The target is dihydrodipicolinate reductase from Rhodobacterales, possibly one domain of it: MRQFALMIAVSCAVSPVSAAEWRVLNGEEVQAALEGRKLVYGNGAWQEFRASGRTLYNAGRDSWGYWGVRDGKYCSTWPPSDLWACYALESDGAALRFVGDGGDVTTGRYAEQ

The starting design is a 65-residue minibinder: GKYYLFYNEEQGILNLYLEKTKKVVRFDENGKLLEPLPGVSLETAKKIQEEYKPAIEAAVKKIKQ

Co-folded model of the target and the binder:
């Protein structure tokens, strides 16, 4: 009588949900994830990815380059070089990580605004 | 392996591009390792700096001429 109200309290005893898994993004998803956005990395460095194809990386010093998507990967080039460095991009639904060789991973989180 | 060195005078950044792995590791005008771009760990960048030390030193010498 009183309750079925106990069911109210128990609501809250749902099983924990697993953290989101990392998923490899395709080229369109890479473009959408980066275009017009700013990421902050774990070391305090940050990077902007402009719709124009320009990118600004800063870890205490501004560095301007170009970014784009090639063969489903995030790629960048840093003048005077015209050679592109490319990395798979993964998402867990909230953060992005840049996947290099040999287990190298850099995680970025979207900056506020 | 095959590599390229590019120096950006405006920014003071020396880029080492490794053709086989398509990695970029960056140095200042004195050959000091800069914070790696995303996708390359600091540990990996330090190993690459040591492996290519003579080429980096030669590039720094040329920059300072």
């Amino acid at each position: 009588m009183r309750q079925f109200a106990l069911m109210i309290a128990v609501s809250c005893a749902v099983s924990p949900v697993s953290a989101a898994e990392w998923r490899v993004l395709n080229g369109e998803e890479v473009q959408a994830a980066l275009e017009g956005r700013k990421l902050v990395y774990g070391n305090g460095a940050w990077q902007e990815f402009r719709a124009s194809g320009r990118t600004l990386y800063n870890a205490g010093r501004d560095s301007w380059g170009y970014w784009g998507v090639r063969d489903g990967k995030y790629c960048s080039t840093w003048p005077p070089s015209d050679l592109w460095a490319c990395y798979a991009l993964e998402s867990d639904g909230a953060a992005l990580r840049f996947v290099g060789d040999g287990g190298d991973v850099t995680t970025g989180r979207y900056a506020e605004q | 392996g095959k590599y390229y060195l590019f120096y950006n005078e405006e920014q003071g950044i020396l880029n080492l591009y490794l053709e086989k792995t398509k990695k970029v590791v960056r140095f200042d005008e004195n050959g000091k390792l800069l914070e790696p771009l995303p996708g390359v760990s600091l540990e990996t960048a330090k190993k690459i700096q040591e492996e290519y030390k003579p080429a980096i030193e030669a590039a720094v010498k040329k920059i300072k001429q």

The site spans target strands bearing the aromatics Y41, Y57, Y87 and F98, along with loops that include R61 and the stretch from W78 to W84. The binder meets it with three strands, its loops and the start of a helix. All structures and binding outcomes here are computed predictions, and none comes from an assay. Each step edits the best binder so far, called the template.

Problem: What happens with Y4->I/I13->Y, on the binder's first and second strands?

Solution: The pair is predicted to be severely damaging. Y13 gains hydrogen bonds to the backbone of target A59 and R61, but the smaller I4 loses the tyrosine's contact with target L83. Binder F6 and N8 also lose contacts with that target loop. A loosened grip there may outweigh the gains, though neither edit is tested alone.

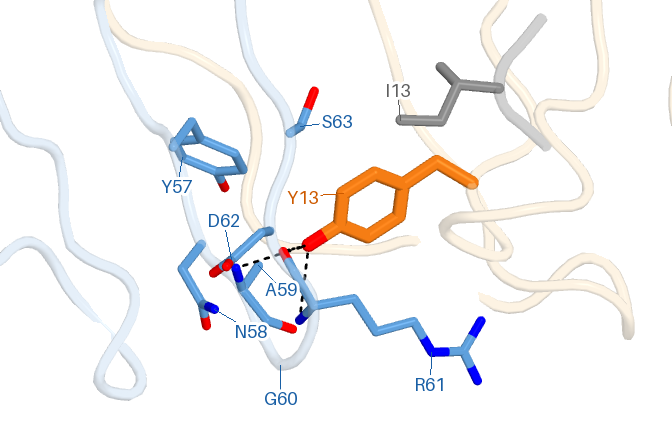
I13->Y near target A59, R61 and S63, with the old side chain gray, the new one orange and target residues blue. Only one of the repeated predictions is pictured each time, with dashes for its possible hydrogen bonds; the text goes by what most predictions agree on, which may be fewer bonds.

Problem: How does I13->S fare on the second strand?

Solution: It is predicted to be highly damaging. Isoleucine rests against target R61, while serine makes no lasting contact. The nonpolar stem of that arginine probably needs a larger, greasier partner.

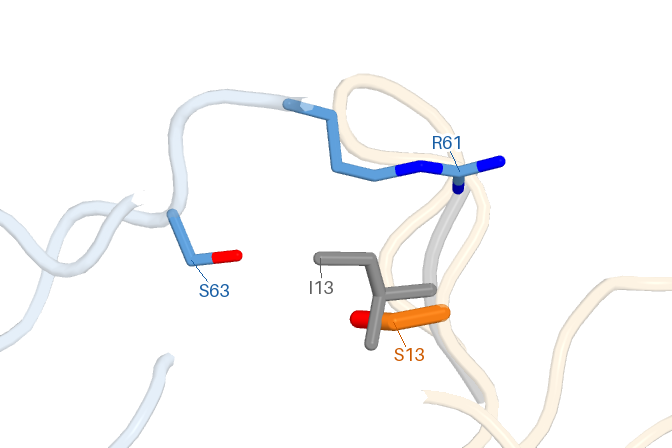
I13->S beside target R61 and S63.

Problem: What does R26->Q do on the third strand?

Solution: This edit is predicted to be damaging. Glutamine keeps arginine's hydrogen bond to target S63, and some packing appears elsewhere, so the contacts do not explain the decline.

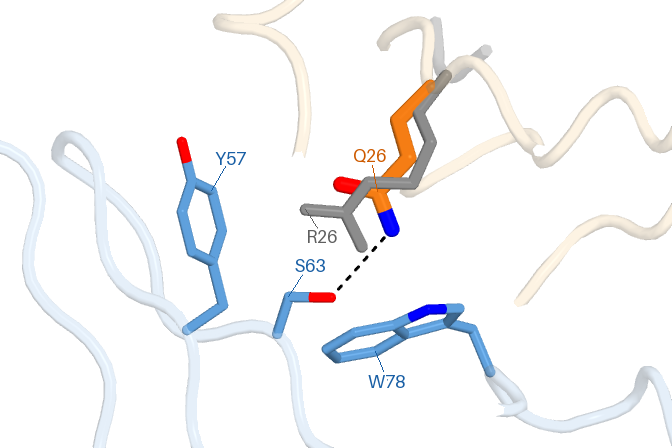
R26->Q with target Y57, S63 and W78.

Problem: What about Q11->V/R26->M, pairing the loop after the first strand with the third strand?

Solution: Together they are predicted to be very damaging. Position 11 keeps its backbone hydrogen bond to target R61. Methionine trades the bond to target S63 for packing against target W78, and binder V40 leaves target Y87. The blame cannot be divided between the edits.

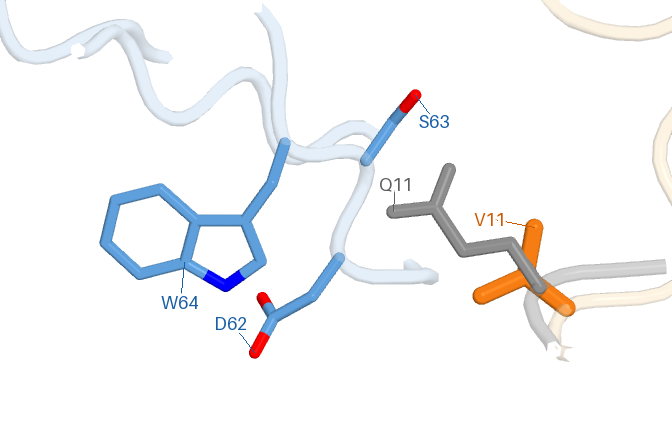
Q11->V next to target D62, S63 and W64.

Problem: How does the template take F6->M/E35->L, on the first strand and the long loop before the helix?

Solution: The step is predicted to be damaging. Methionine touches target P80 and S81 but misses L83, which the phenylalanine ring also covers. Leucine still lies against target N43 and A59 but cannot supply glutamate's hydrogen bond to N43. Either loss could matter.

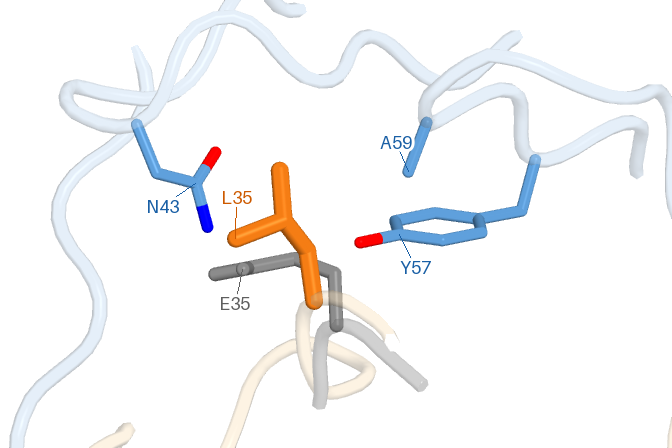
E35->L among target N43, Y57 and A59.

Problem: What comes of R26->F/E29->K, on the third strand and the following loop?

Solution: The pair is predicted to be advantageous, and both edits enter the template. F26 gives up the hydrogen bond to target S63 and settles against target W78. E29 only grazes target R61, and K29 has no stable partner. Binder N15 now bonds to the backbone of target W78, and binder L34 meets target R61. Aromatic packing is a plausible cause, although the charge reversal at 29 may contribute.

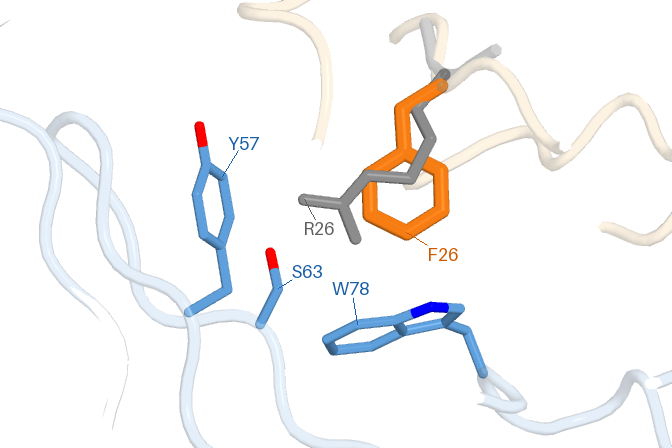
R26->F with target Y57, S63 and W78.

Problem: What is the effect of L37->P in the long loop?

Solution: Proline is predicted to be damaging here. Leucine bridges target Y57 and W78, whereas proline reaches only W78. Binder residues 21 to 23 also lose contacts with target D101 and C86. Shorter reach and a constrained backbone may both be responsible.

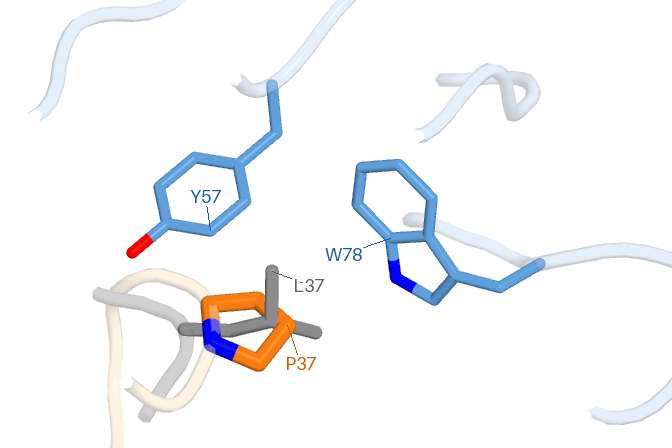
L37->P beside target Y57 and W78.

Problem: What does the loop edit Q11->E bring?

Solution: It is predicted to be tolerated, with no real change, so the template stays. A backbone hydrogen bond to target R61 gives way to contact with target S63 and a bond to the backbone of target W64, apparently an even trade.

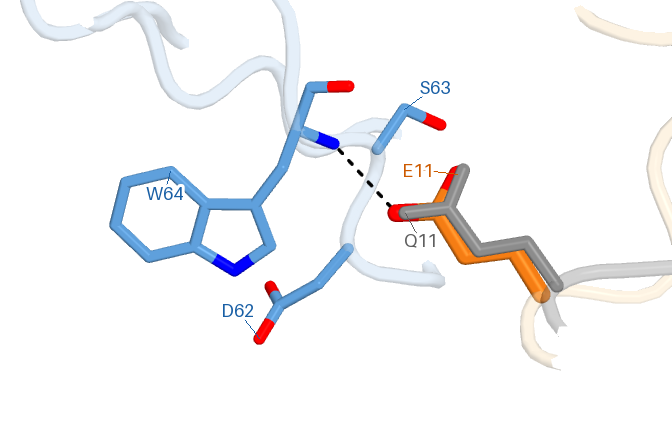
Q11->E near target D62, S63 and W64.

Problem: How does F26->E/G39->I play out, on the third strand and long loop?

Solution: This step is predicted to be severely damaging. The binder can no longer be placed reliably, so explanations are tentative. Glutamate puts a charge where a ring met target W78. Isoleucine may crowd the spot where glycine's backbone bonds to target T106.

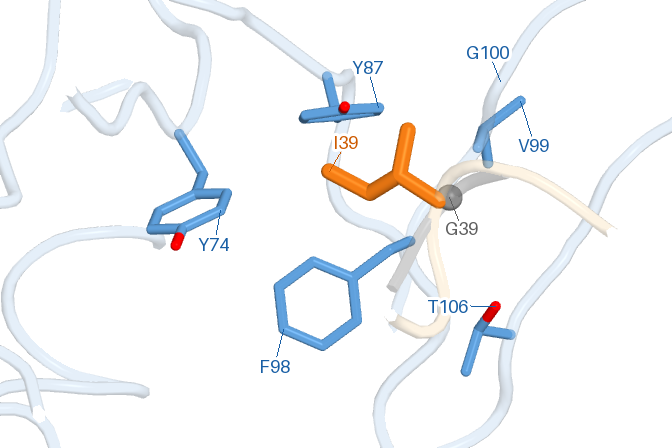
G39->I, with the variant laid onto the earlier design's pose, near target Y87, F98 and T106.

Problem: What follows from V40->I, just before the helix?

Solution: The edit is predicted to be advantageous and joins the template. Valine sits against target Y87, while isoleucine only brushes target Y87, D104 and T106. These contacts do not account for the gain.

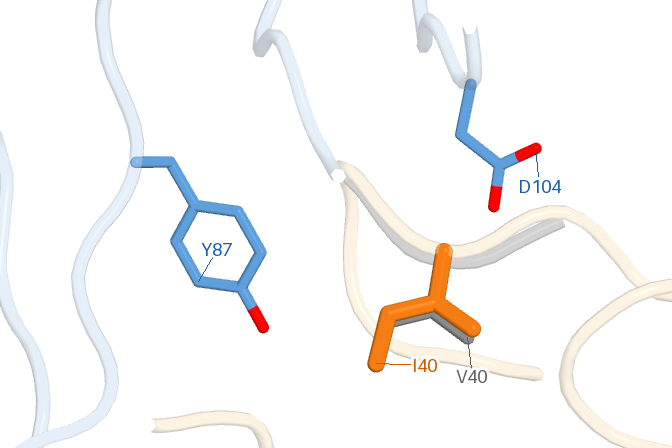
V40->I with target Y87 and D104.

Problem: How does Q11->E behave with I40 in place?

Solution: Again it is predicted to be tolerated, and it is not kept. Q11 already touches target S63 in this template. Glutamate adds the bond to the backbone of target W64 while packing shifts elsewhere, for no net benefit.

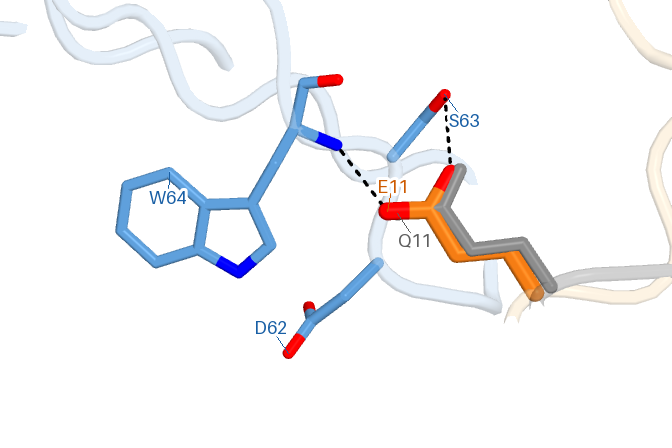
Q11->E alongside target D62, S63 and W64.

Problem: What happens with F26->Q/I40->V, on the third strand and long loop?

Solution: The combination is predicted to be highly damaging. Q26 bonds to target S63 but abandons target W78, as does binder N15. V40 regains target Y87 yet undoes an earlier improvement, so the lost ring may be only part of the cost.

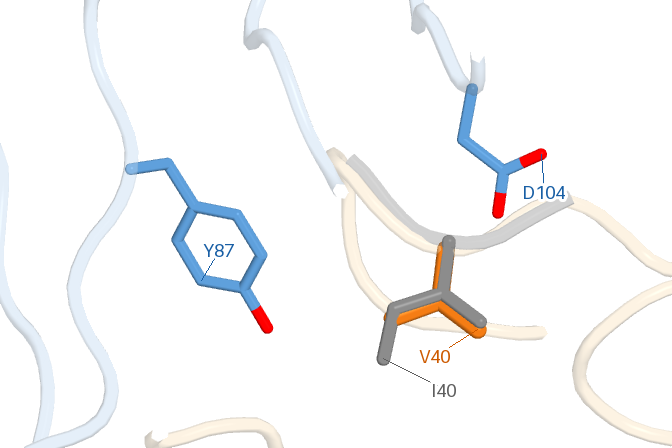
I40->V with target Y87 and D104.

Problem: What about F6->W/F26->I, on the first and third strands?

Solution: These edits are predicted to be very damaging. No trustworthy binding arrangement emerges. Tryptophan may be too bulky for the surface formed by target P80, S81 and L83, or isoleucine may be a poor substitute for the ring against target W78.

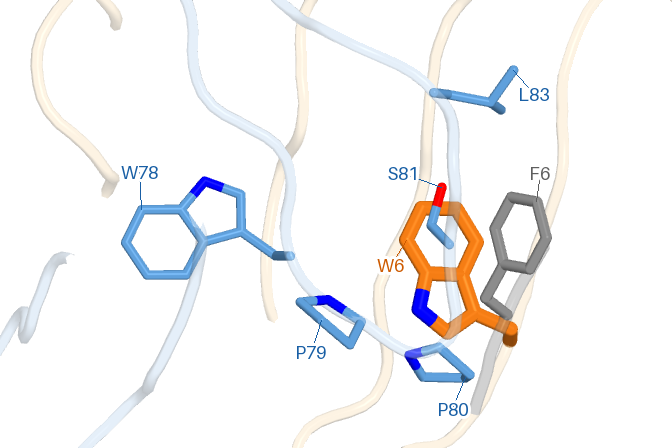
F6->W by target W78, P80, S81 and L83.

Problem: How does Q11->E/N15->Q fare, pairing the loop edit with one on the second strand?

Solution: It is predicted to be advantageous, and both edits are carried forward. E11 again bonds to the backbone of target W64, Q15 keeps asparagine's bond to the backbone of target W78, and binder K23 gains contact with target D101. Since Q11->E alone is neutral on this template, N15->Q appears to make the difference, by itself or with E11. Its longer side chain may make the same bond more comfortably.

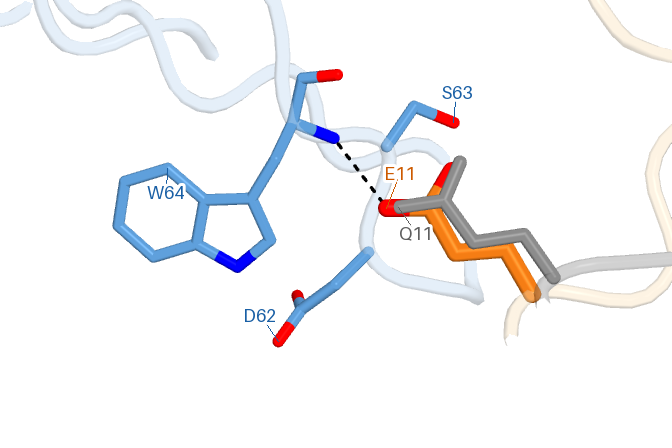
Q11->E facing target D62, S63 and W64.

Problem: What does F6->Y do on the first strand?

Solution: Tyrosine is predicted to be tolerated, leaving the template unchanged. Both rings cover target P80, S81 and L83, and the added hydroxyl finds no hydrogen bond to the target.

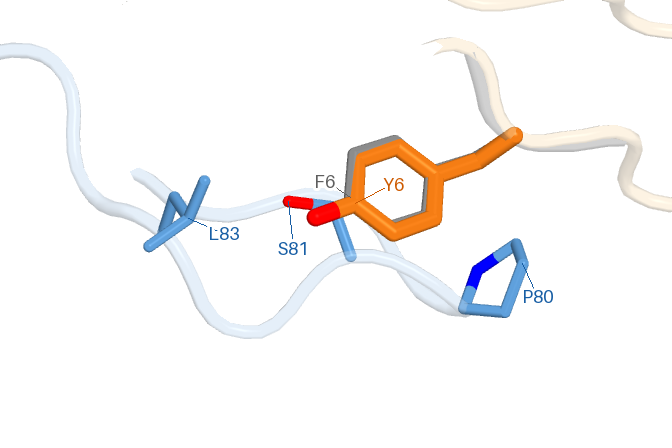
F6->Y against target P80, S81 and L83.

Problem: What results from Y7->W/P36->I, on the first strand and long loop?

Solution: The pair is predicted to be severely damaging. Position 7 still skims target P80, and position 36 keeps its backbone bond to target Y57. However, binder I13 loses target R61 and S63, and binder E35 switches its hydrogen bond from target N43 to S63. Proline may hold the loop in shape, but the tryptophan's role cannot be excluded.

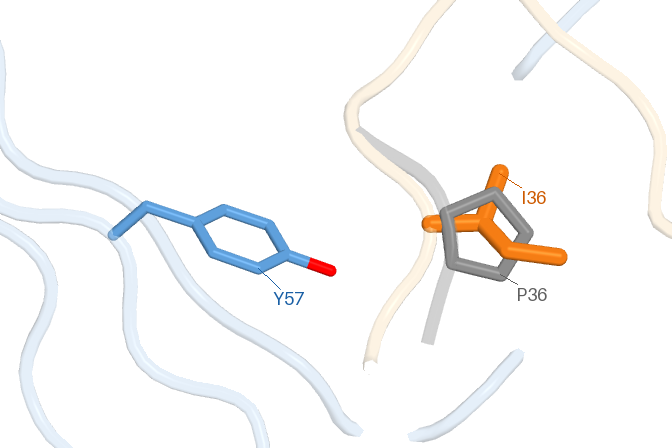
P36->I beside target Y57.

The best design overall carries Q11->E/N15->Q/R26->F/E29->K/V40->I and is predicted to be far better than the start, with a confidently modelled interface: GKYYLFYNEEEGILQLYLEKTKKVVFFDKNGKLLEPLPGISLETAKKIQEEYKPAIEAAVKKIKQ

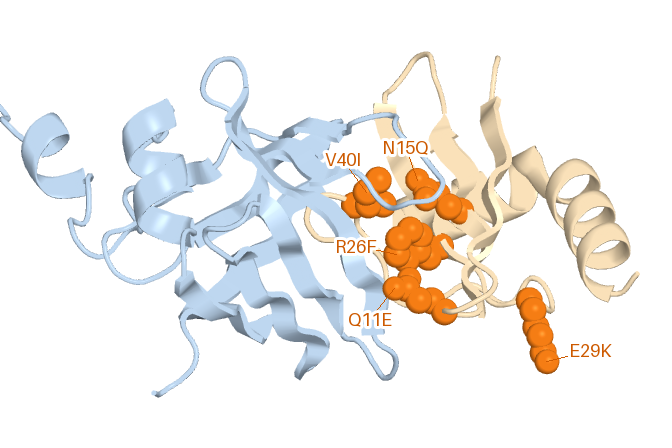
The whole final complex, target pale blue and binder pale orange, with side chains that differ from the start as orange spheres.

The predictions favor a binder that covers this target's nonpolar surfaces. That means phenylalanine or tyrosine at binder position 6, with Y4 and Y17 joining it around target L83. It also means isoleucine at 13 against target R61, leucine at 37 across target Y57 and W78, and probably phenylalanine at 26 against W78. Isoleucine is preferred to valine at 40, for unclear reasons. Binder P38, never edited, lies against target Y41, Y57 and F98.

Polar contacts surround this packing in the favored model. Binder Q15 and E11 bond to the target backbone, binder E35 to target N43, and binder S41 and T44 to target D104, while binder K23 forms a salt bridge with target D101.

The predictions argue against serine at binder position 13, glutamine at 26 and proline at 37. On the weaker evidence of paired edits, they also discourage replacing binder Y4, F26, E35, P36 or G39, or putting methionine or tryptophan at position 6.